# Fitting a nanobody to ribosomal protein uS8

The binder, a nanobody, covers a patch of bacterial small ribosomal subunit protein uS8 formed mainly by a helix and neighbouring strands.

Target sequence: MGMTDPIADMLARMRNALMVRHQEVVVPHSKMKEAMAVLFSEEGYVRDFRVANDGNRKNIIIHLKYNDHGESVIRGMKRVSKPGQRVYVNTKNLKPVLGGLGNGVVSTSRGIKTVKQCITEKVGGEYICQIW

Starting nanobody: QVQLVESGGGLVQPGGSLRLSCAASGFTGFINSMGWYRQAPGKQRELVARFYSEYSKIYADSVKGRFTISGDNAKNTVYLQMNSLKPEDTAVYYCNARAESASDRNNFEDYWGQGTQVTVSS

Structure prediction before any mutation:
């Protein structure tokens, strides 16, 4: 039981919330989603996040970020690796997103990292999504 | 009044250990995360470690494997265990908390302690 692609679900919830200018979005917790939220926060795509416990259930509450004109800081998000069609990368086939204007997100043995971090640290992994 | 109180700094020999503590009080809004920054003479303040939860912690590359951040949510307290200290770890260490504003849950403010000196020398 459960959803087919929890990461795609996270991205869809964020996209939908941004579209209607909500200040926050709630996503069911997982360690991978939390690590992605940390990356999004540290890279400046979201304001911050918190983990909320409700009995035996956990949620991530993501505080969305908009500029002074009310436009979302996140311009787009794309799921790359999917159940049934996984995408893996190594240091030789990693490339900057939009000529360096966005970030690729890679799940590595050393945690969730940007493509830039993967190149610097010489580590590869599963190419999860792109965000810009 | 919002207050961050650091403790645990001092003088230590290379290879030694110190444990820093930071207690937050006076916050009316939710504290989203807490962390430690450091500033050596003539350098910019840099992140050392940030604690979001037991599962989400960030470390500067220069301290990975040597420093451990932990938190006690019941006490709004964050700790930094510093092991295998090196002379280049010498700096003033500042506690930081990022918290929601009580009047606007989408306003976030950074709060800083006054700092605690850590000196690593033989």
């Amino acid at each position: 039981m459960g959803m087919t692609d929890p990461i795609a679900d996270m991205l869809a919830r964020m996209r939908n919330a941004l579209m209607v200018r909500h200040q926050e979005v709630v996503v069911p917790h997982s360690k991978m989603k939390e690590a992605m939220a940390v990356l999004f926060s540290e890279e400046g795509y979201v304001r911050d996040f918190r983990v909320a416990n409700d009995g035996n259930r956990k949620n991530i509450i993501i505080h969305l970020k908009y500029n002074d004109h009310g436009e979302s800081v996140i311009r787009g998000m794309k799921r790359v690796s999917k159940p049934g069609q996984r995408v893996y990368v190594n240091t030789k086939n990693l490339k900057p997103v939009l000529g360096g204007l966005g970030n690729g997100v890679v799940s590595t043995s050393r945690g969730i990292k940007t493509v830039k971090q993967c190149i610097t640290e010489k580590v590869g992994g599963e190419y999860i999504c792109q965000i810009w | 009044q919002v207050q961050l109180v650091e403790s645990g700094g001092g003088l230590v020999q290379p290879g030694g250990s110190l444990r820093l503590s930071c207690a937050a009080s006076g916050f009316t809004g939710f504290i989203n995360s807490m962390g430690w920054y450091r500033q050596a003479p003539g350098k910019q303040r840099e992140l050392v470690a940030r604690f979001y939860s037991e599962y989400s912690k960030i470390y500067a590359d220069s301290v990975k494997g040597r420093f451990t951040i932990s938190g006690d949510n019941a006490k709004n307290t964050v700790y930094l265990q510093m092991n295998s200290l090196k002379p280049e770890d010498t700096a003033v260490y500042y506690c930081n908390a990022r918290a929601e504003s009580a009047s606007d849950r989408n306003n976030f403010e950074d709060y800083w302690g006054q700092g605690t000196q850590v000196t690593v020398s033989s």

All structures and binding effects here are computed, not measured. Numbering is sequential along each chain. Each mutant is compared with the template, the best design so far. Replacements are always in the binder, mostly in its binding loops, CDR1, CDR2 and CDR3.

## 1. E54G+Y55G

Is E54G+Y55G worse at binding than the starting design?

Prediction: No, it is far better, and becomes the template.

The start has no reliable docked position. The mutant does, with both CDR2 glycines grazing target Glu34 and Gly54 also grazing target Val51. Glycine's small size or backbone freedom probably lets the loop settle.

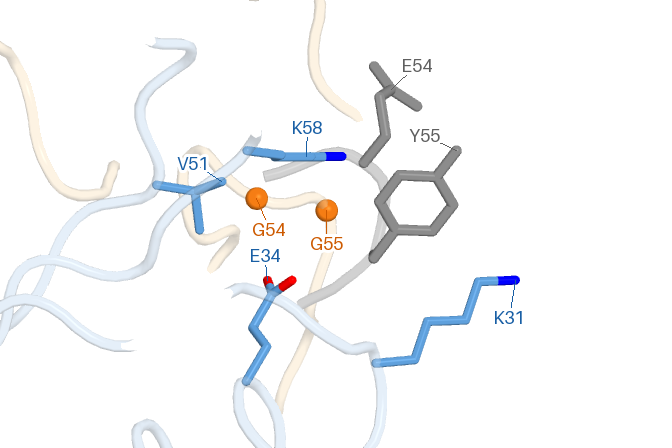
E54G+Y55G near target Glu34 and Val51, with old side chains gray, new ones orange and target residues blue. Throughout, dashed lines are the polar contacts of just the one model drawn; the text follows the consensus of the predictions, so the two can differ.

## 2. Y52K+G55V+R105K

How does Y52K+G55V+R105K fare against the template?

Prediction: It fares far worse, with no dependable placement.

In the template, CDR2's Tyr52 lies against target Val38 and Phe49 and hydrogen-bonds to target Glu42, while CDR3's Arg105 pairs with target Glu24. Lysine may replace the aromatic ring poorly, and valine may crowd CDR2.

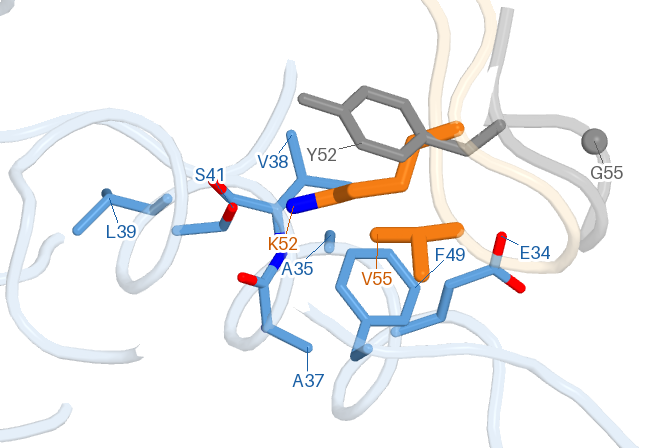
Y52K+G55V overlaid on the template's pose, near target Glu34, Val38 and Phe49.

## 3. S33N+G54A

Where does S33N+G54A rank?

Prediction: Far below the template, and its docking is uncertain.

CDR1's Ser33 has no lasting target contact, and binder Gly54 only brushes the surface. Either larger side chain could be responsible; this pair cannot separate them.

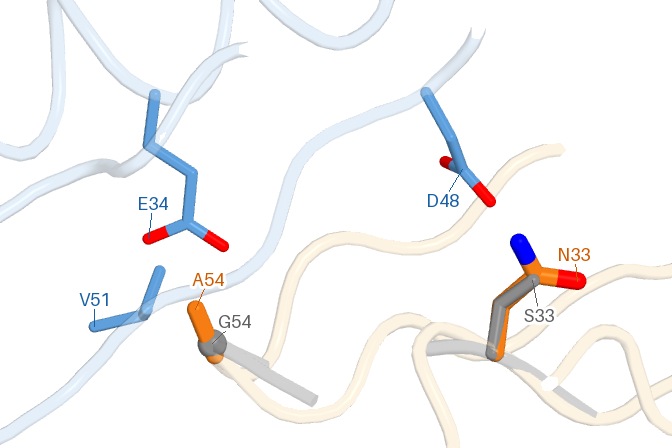
S33N+G54A overlaid on the template's pose, near target Glu34, Asp48 and Val51.

## 4. S33N

Is S33N alone a stronger binder?

Prediction: Yes, stronger, and it becomes the template.

The longer asparagine gains a hydrogen bond to target Asp48, and binder Arg50 gains a salt bridge to target Glu42. This implicates G54A in the previous loss: even a methyl group seems too much there.

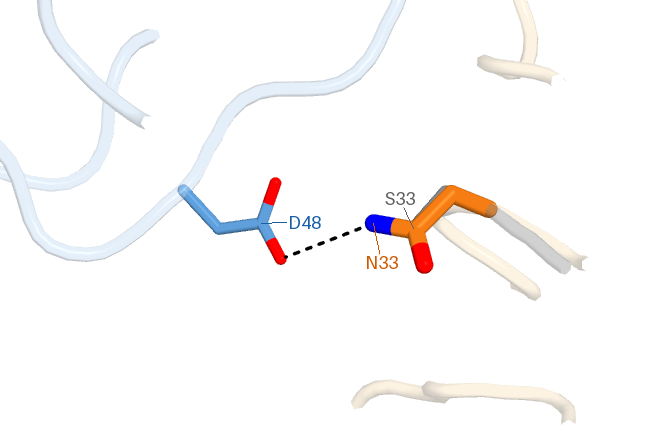
S33N beside target Asp48.

## 5. F30L+R98M

Does F30L+R98M bind worse than the template?

Prediction: Yes, far worse, with no reliable pose.

CDR1's Phe30 rests against target Arg50, and CDR3's Arg98 forms a salt bridge with target Asp48. Leucine lacks the flat ring and methionine the charge; either loss could matter.

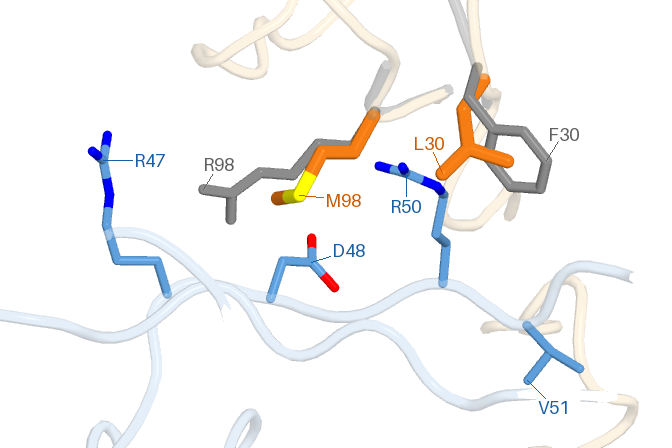
F30L+R98M overlaid on the template's pose, near target Asp48 and Arg50.

## 6. R105S+N106G

How does R105S+N106G fare?

Prediction: Far worse, and it fails to dock convincingly.

Serine cannot keep Arg105's salt bridge to target Glu24. Binder Asn106 touches target Gln23 and makes a backbone hydrogen bond to target Arg47; glycine may loosen this stretch of CDR3.

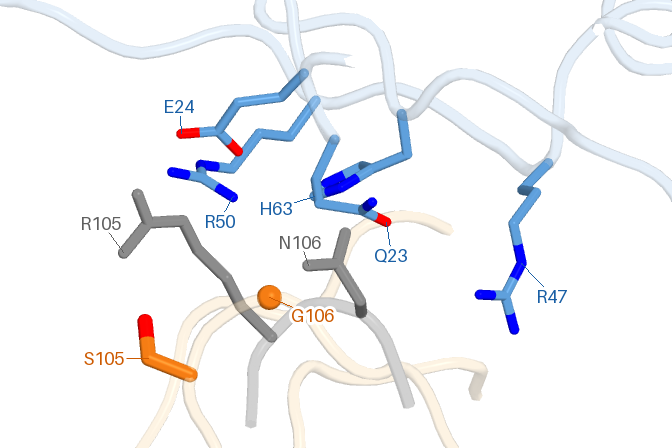
R105S+N106G overlaid on the template's pose, near target Gln23, Glu24 and Arg47.

## 7. Y52R+S53K

How should Y52R+S53K be ranked?

Prediction: Far below the template, without a clear placement.

The replacements remove Tyr52's ring and Ser53's hydroxyl, which bonds to the backbone of target Val51. Long, charged side chains probably suit this partly hydrophobic patch poorly.

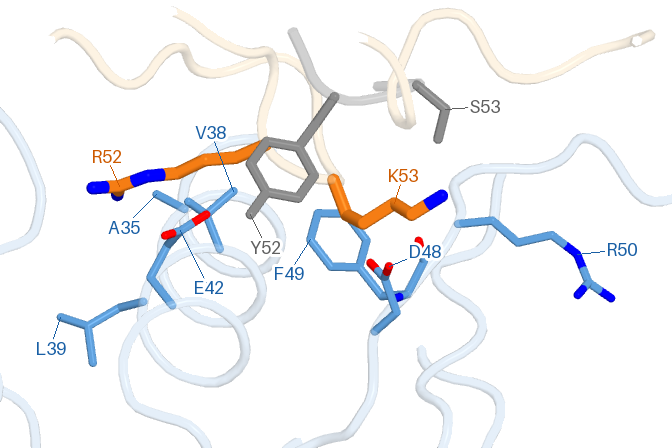
Y52R+S53K overlaid on the template's pose, near target Val38, Glu42 and Phe49.

## 8. N32W+G55A+E100L

Is N32W+G55A+E100L a stronger binder?

Prediction: No, it is far weaker.

In CDR1, Trp32 trades asparagine's contact with target Asp48 for target Arg50 and His63. Binder Ala55 presses against target Glu34, Phe49 and Val51. However, CDR3's Leu100 loses glutamate's salt bridge to target Arg50 and hydrogen bond to target His63, and binder Phe30 leaves that arginine. The added packing apparently cannot compensate.

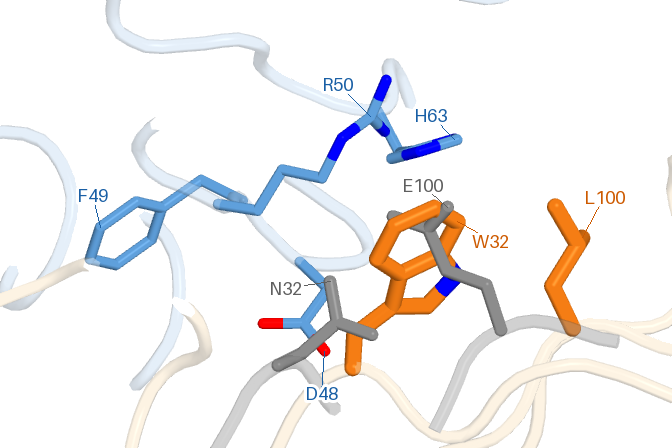
N32W+E100L near target Asp48, Arg50 and His63.

## 9. N32Y+R50Y+R98K

Is N32Y+R50Y+R98K worse at binding?

Prediction: Yes, far worse, with no settled pose.

In the template, binder Arg50 pairs with target Glu42, while binder Asn32 and Arg98 meet target Asp48. The tyrosines add bulk and remove a charge, and lysine may not reproduce arginine's bonding geometry.

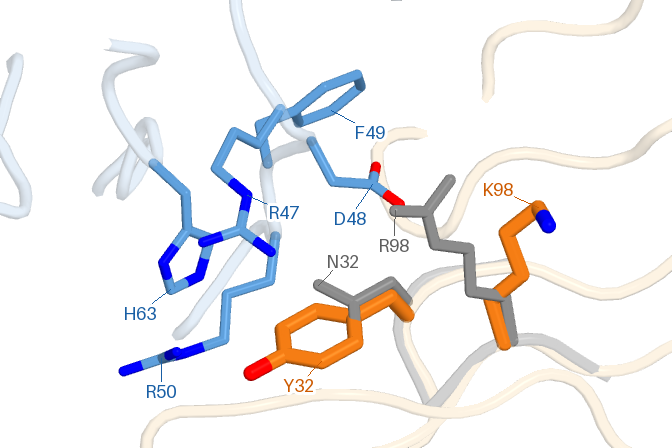
N32Y+R98K overlaid on the template's pose, near target Arg47 and Asp48.

## 10. Y52A+S56R

How does Y52A+S56R compare with the template?

Prediction: It fares far worse and cannot be placed reliably.

Alanine is too short to cover target Val38 and Phe49 as tyrosine does. CDR2's Ser56 hydrogen-bonds to target Glu34 through backbone and side chain, a close fit that arginine may disrupt despite its complementary charge.

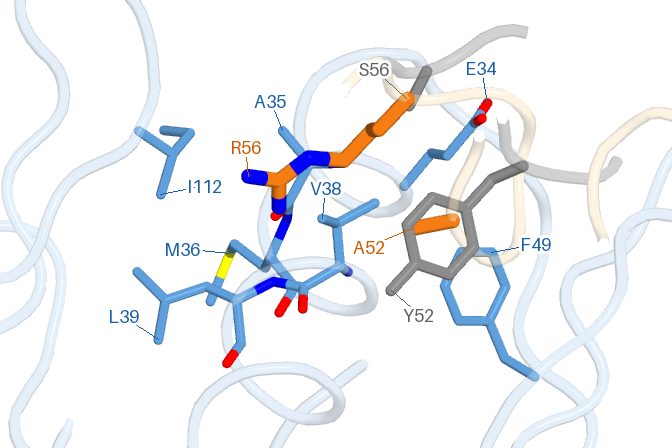
Y52A+S56R overlaid on the template's pose, near target Glu34, Val38 and Phe49.

## 11. G54H+R98S

Where does G54H+R98S rank?

Prediction: Far below the template, with docking unresolved.

Histidine puts a ring where even alanine seems unwelcome, and serine gives up the salt bridge to target Asp48. Both plausibly contribute.

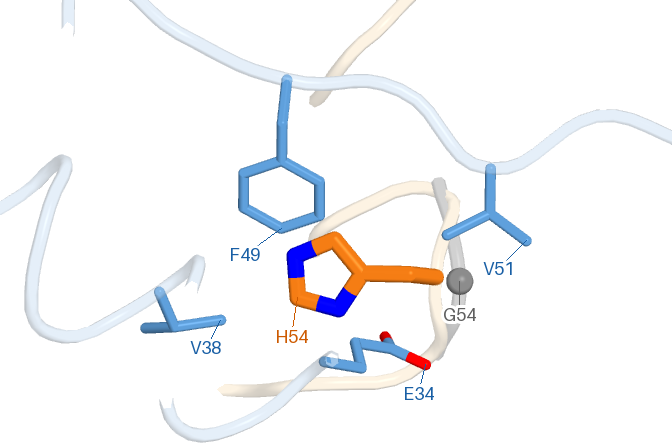
G54H overlaid on the template's pose, near target Glu34 and Val51.

## 12. S53P+G54Y

Does S53P+G54Y bind more strongly?

Prediction: No, far more weakly, with no convincing pose.

Proline lacks the hydroxyl that bonds to target Val51 and restricts the backbone, while tyrosine replaces a flexible glycine. CDR2 may no longer adopt a fitting shape.

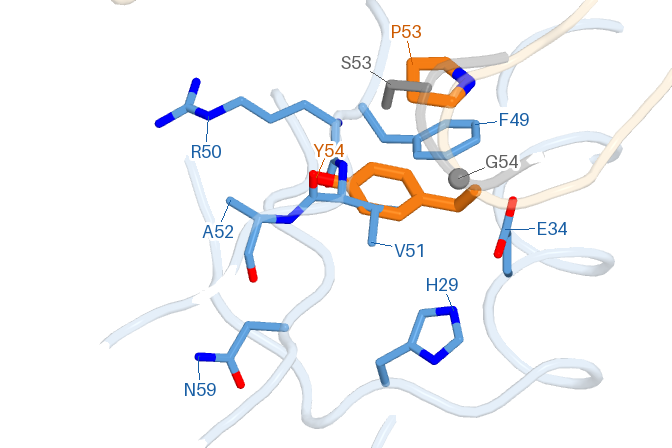
S53P+G54Y overlaid on the template's pose, near target Glu34 and Val51.

## 13. F30Y+F108I

Is F30Y+F108I worse than the template?

Prediction: No, it is better, and both replacements carry forward.

Binder Tyr30 keeps a ring against target Arg50. CDR3's Ile108 retains target Asp48 and His63, though not Arg47 in this model. Binder Asn32 gains packing with target Phe49 and Arg50, while binder Arg50 loses its salt bridge. A snugger CDR1 may explain the gain, but neither replacement is tested alone.

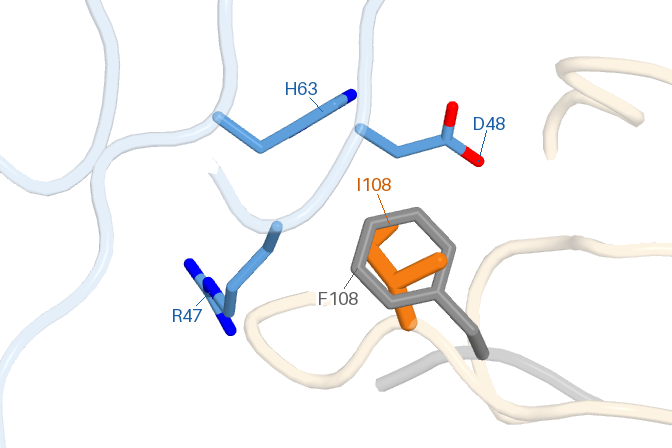
F108I near target Arg47, Asp48 and His63.

## 14. A102F+N106F+E109Y

How does A102F+N106F+E109Y fare?

Prediction: It fares better and becomes the template.

In CDR3, Asn106 by now only grazes target Arg47; Phe106 makes a backbone hydrogen bond to it and lies against target Gln23. Binder Lys64, in the framework, comes near the like-charged target Lys113. Binder positions 102 and 109 have no lasting contact before or after. Since asparagine makes Phe106's contacts in an earlier template, contacts explain this gain only partly.

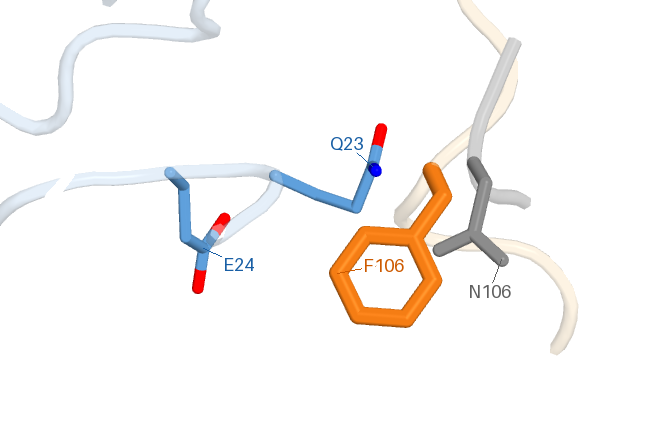
N106F near target Gln23 and Glu24.

## 15. N32Y+S53W+I108W

How should N32Y+S53W+I108W be ranked?

Prediction: Far below the template, lacking a dependable pose.

In this template, binder Asn32 hydrogen-bonds to target Asp48, binder Ser53 to target Val51, and binder Ile108 nestles against target Arg47, Asp48 and His63. Large rings probably overfill at least one of these sites.

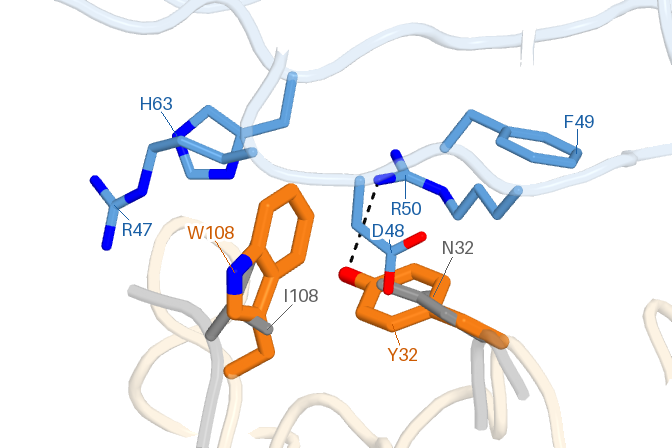
N32Y+I108W near target Asp48, Arg50 and His63.

## 16. Y52V+S56I+R105D

Is Y52V+S56I+R105D a stronger binder?

Prediction: No, it is far weaker, and its placement is uncertain.

Valine and isoleucine lack the hydroxyls that bond to target Glu42 and Glu34. Aspartate reverses the charge facing target Glu24, probably turning attraction into repulsion.

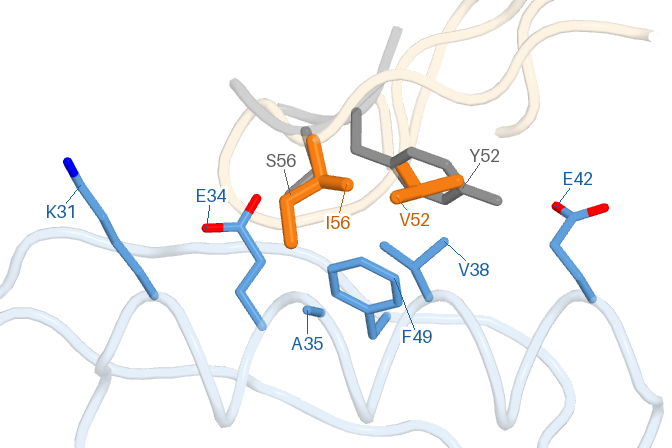
Y52V+S56I overlaid on the template's pose, near target Glu34, Val38 and Glu42.

## 17. S53D+E100T

Is S53D+E100T worse at binding?

Prediction: Yes, it is worse.

Binder Asp53 still bonds to the backbone of target Val51, and binder Thr100 keeps its hydrogen bond and packing with target His63. The lost salt bridge to target Arg50 is the likeliest cost, although aspartate's new charge may also contribute.

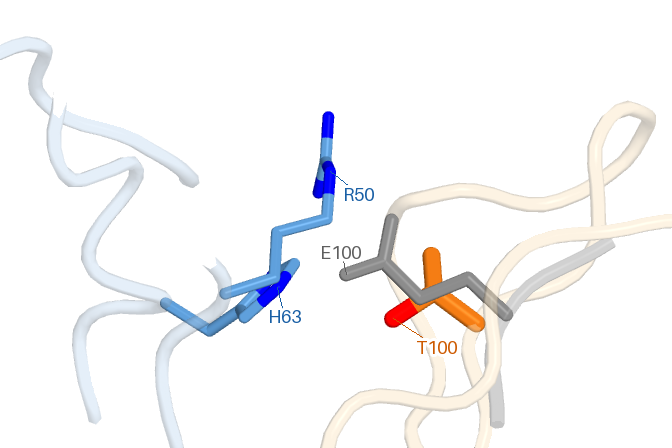
E100T near target Arg50 and His63.

## What this target wants

The best design overall is mutant 14, carrying F30Y+S33N+E54G+Y55G+A102F+N106F+F108I+E109Y. It is predicted to bind far better than the start, with a confidently modelled interface.

Final nanobody: QVQLVESGGGLVQPGGSLRLSCAASGFTGYINNMGWYRQAPGKQRELVARFYSGGSKIYADSVKGRFTISGDNAKNTVYLQMNSLKPEDTAVYYCNARAESFSDRFNIYDYWGQGTQVTVSS

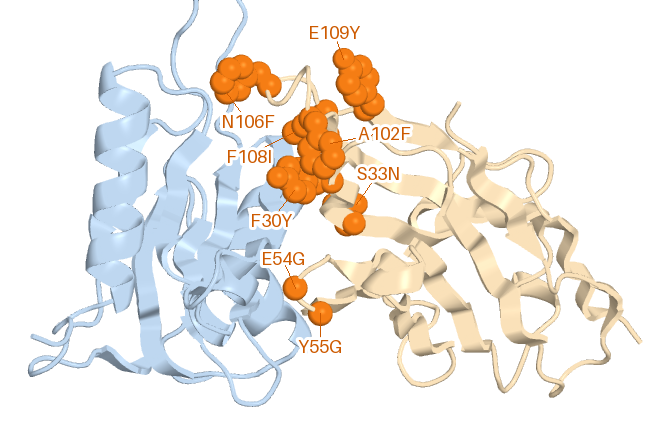
The final complex, with the target pale blue, the binder pale orange and side chains that differ from the start as orange spheres.

In CDR2, the predictions favor tyrosine at 52, covering target Val38 and Phe49 and sharing target Glu42 with binder Arg50. They also favor a compact loop: glycines at 54 and 55, flanked by serines that hydrogen-bond to target Val51 and Glu34.

In CDR1, they favor an aromatic ring at 30 against target Arg50, and asparagines at 32 and 33 bonding to target Asp48.

In CDR3, they favor complementary charges: Glu100 for target Arg50, Arg105 for target Glu24, and Arg98, which in the final model lies against target Asp48 and bonds to the backbone of target Arg47. Binder Phe106 and Ile108 supply nonpolar packing.

The predictions discourage bulk at binder positions 32 and 53 to 56, replacing Tyr52, and removing those charges. Most of this evidence comes from combined replacements, so the clearest single-position lessons are asparagine at 33 and glycine at 54.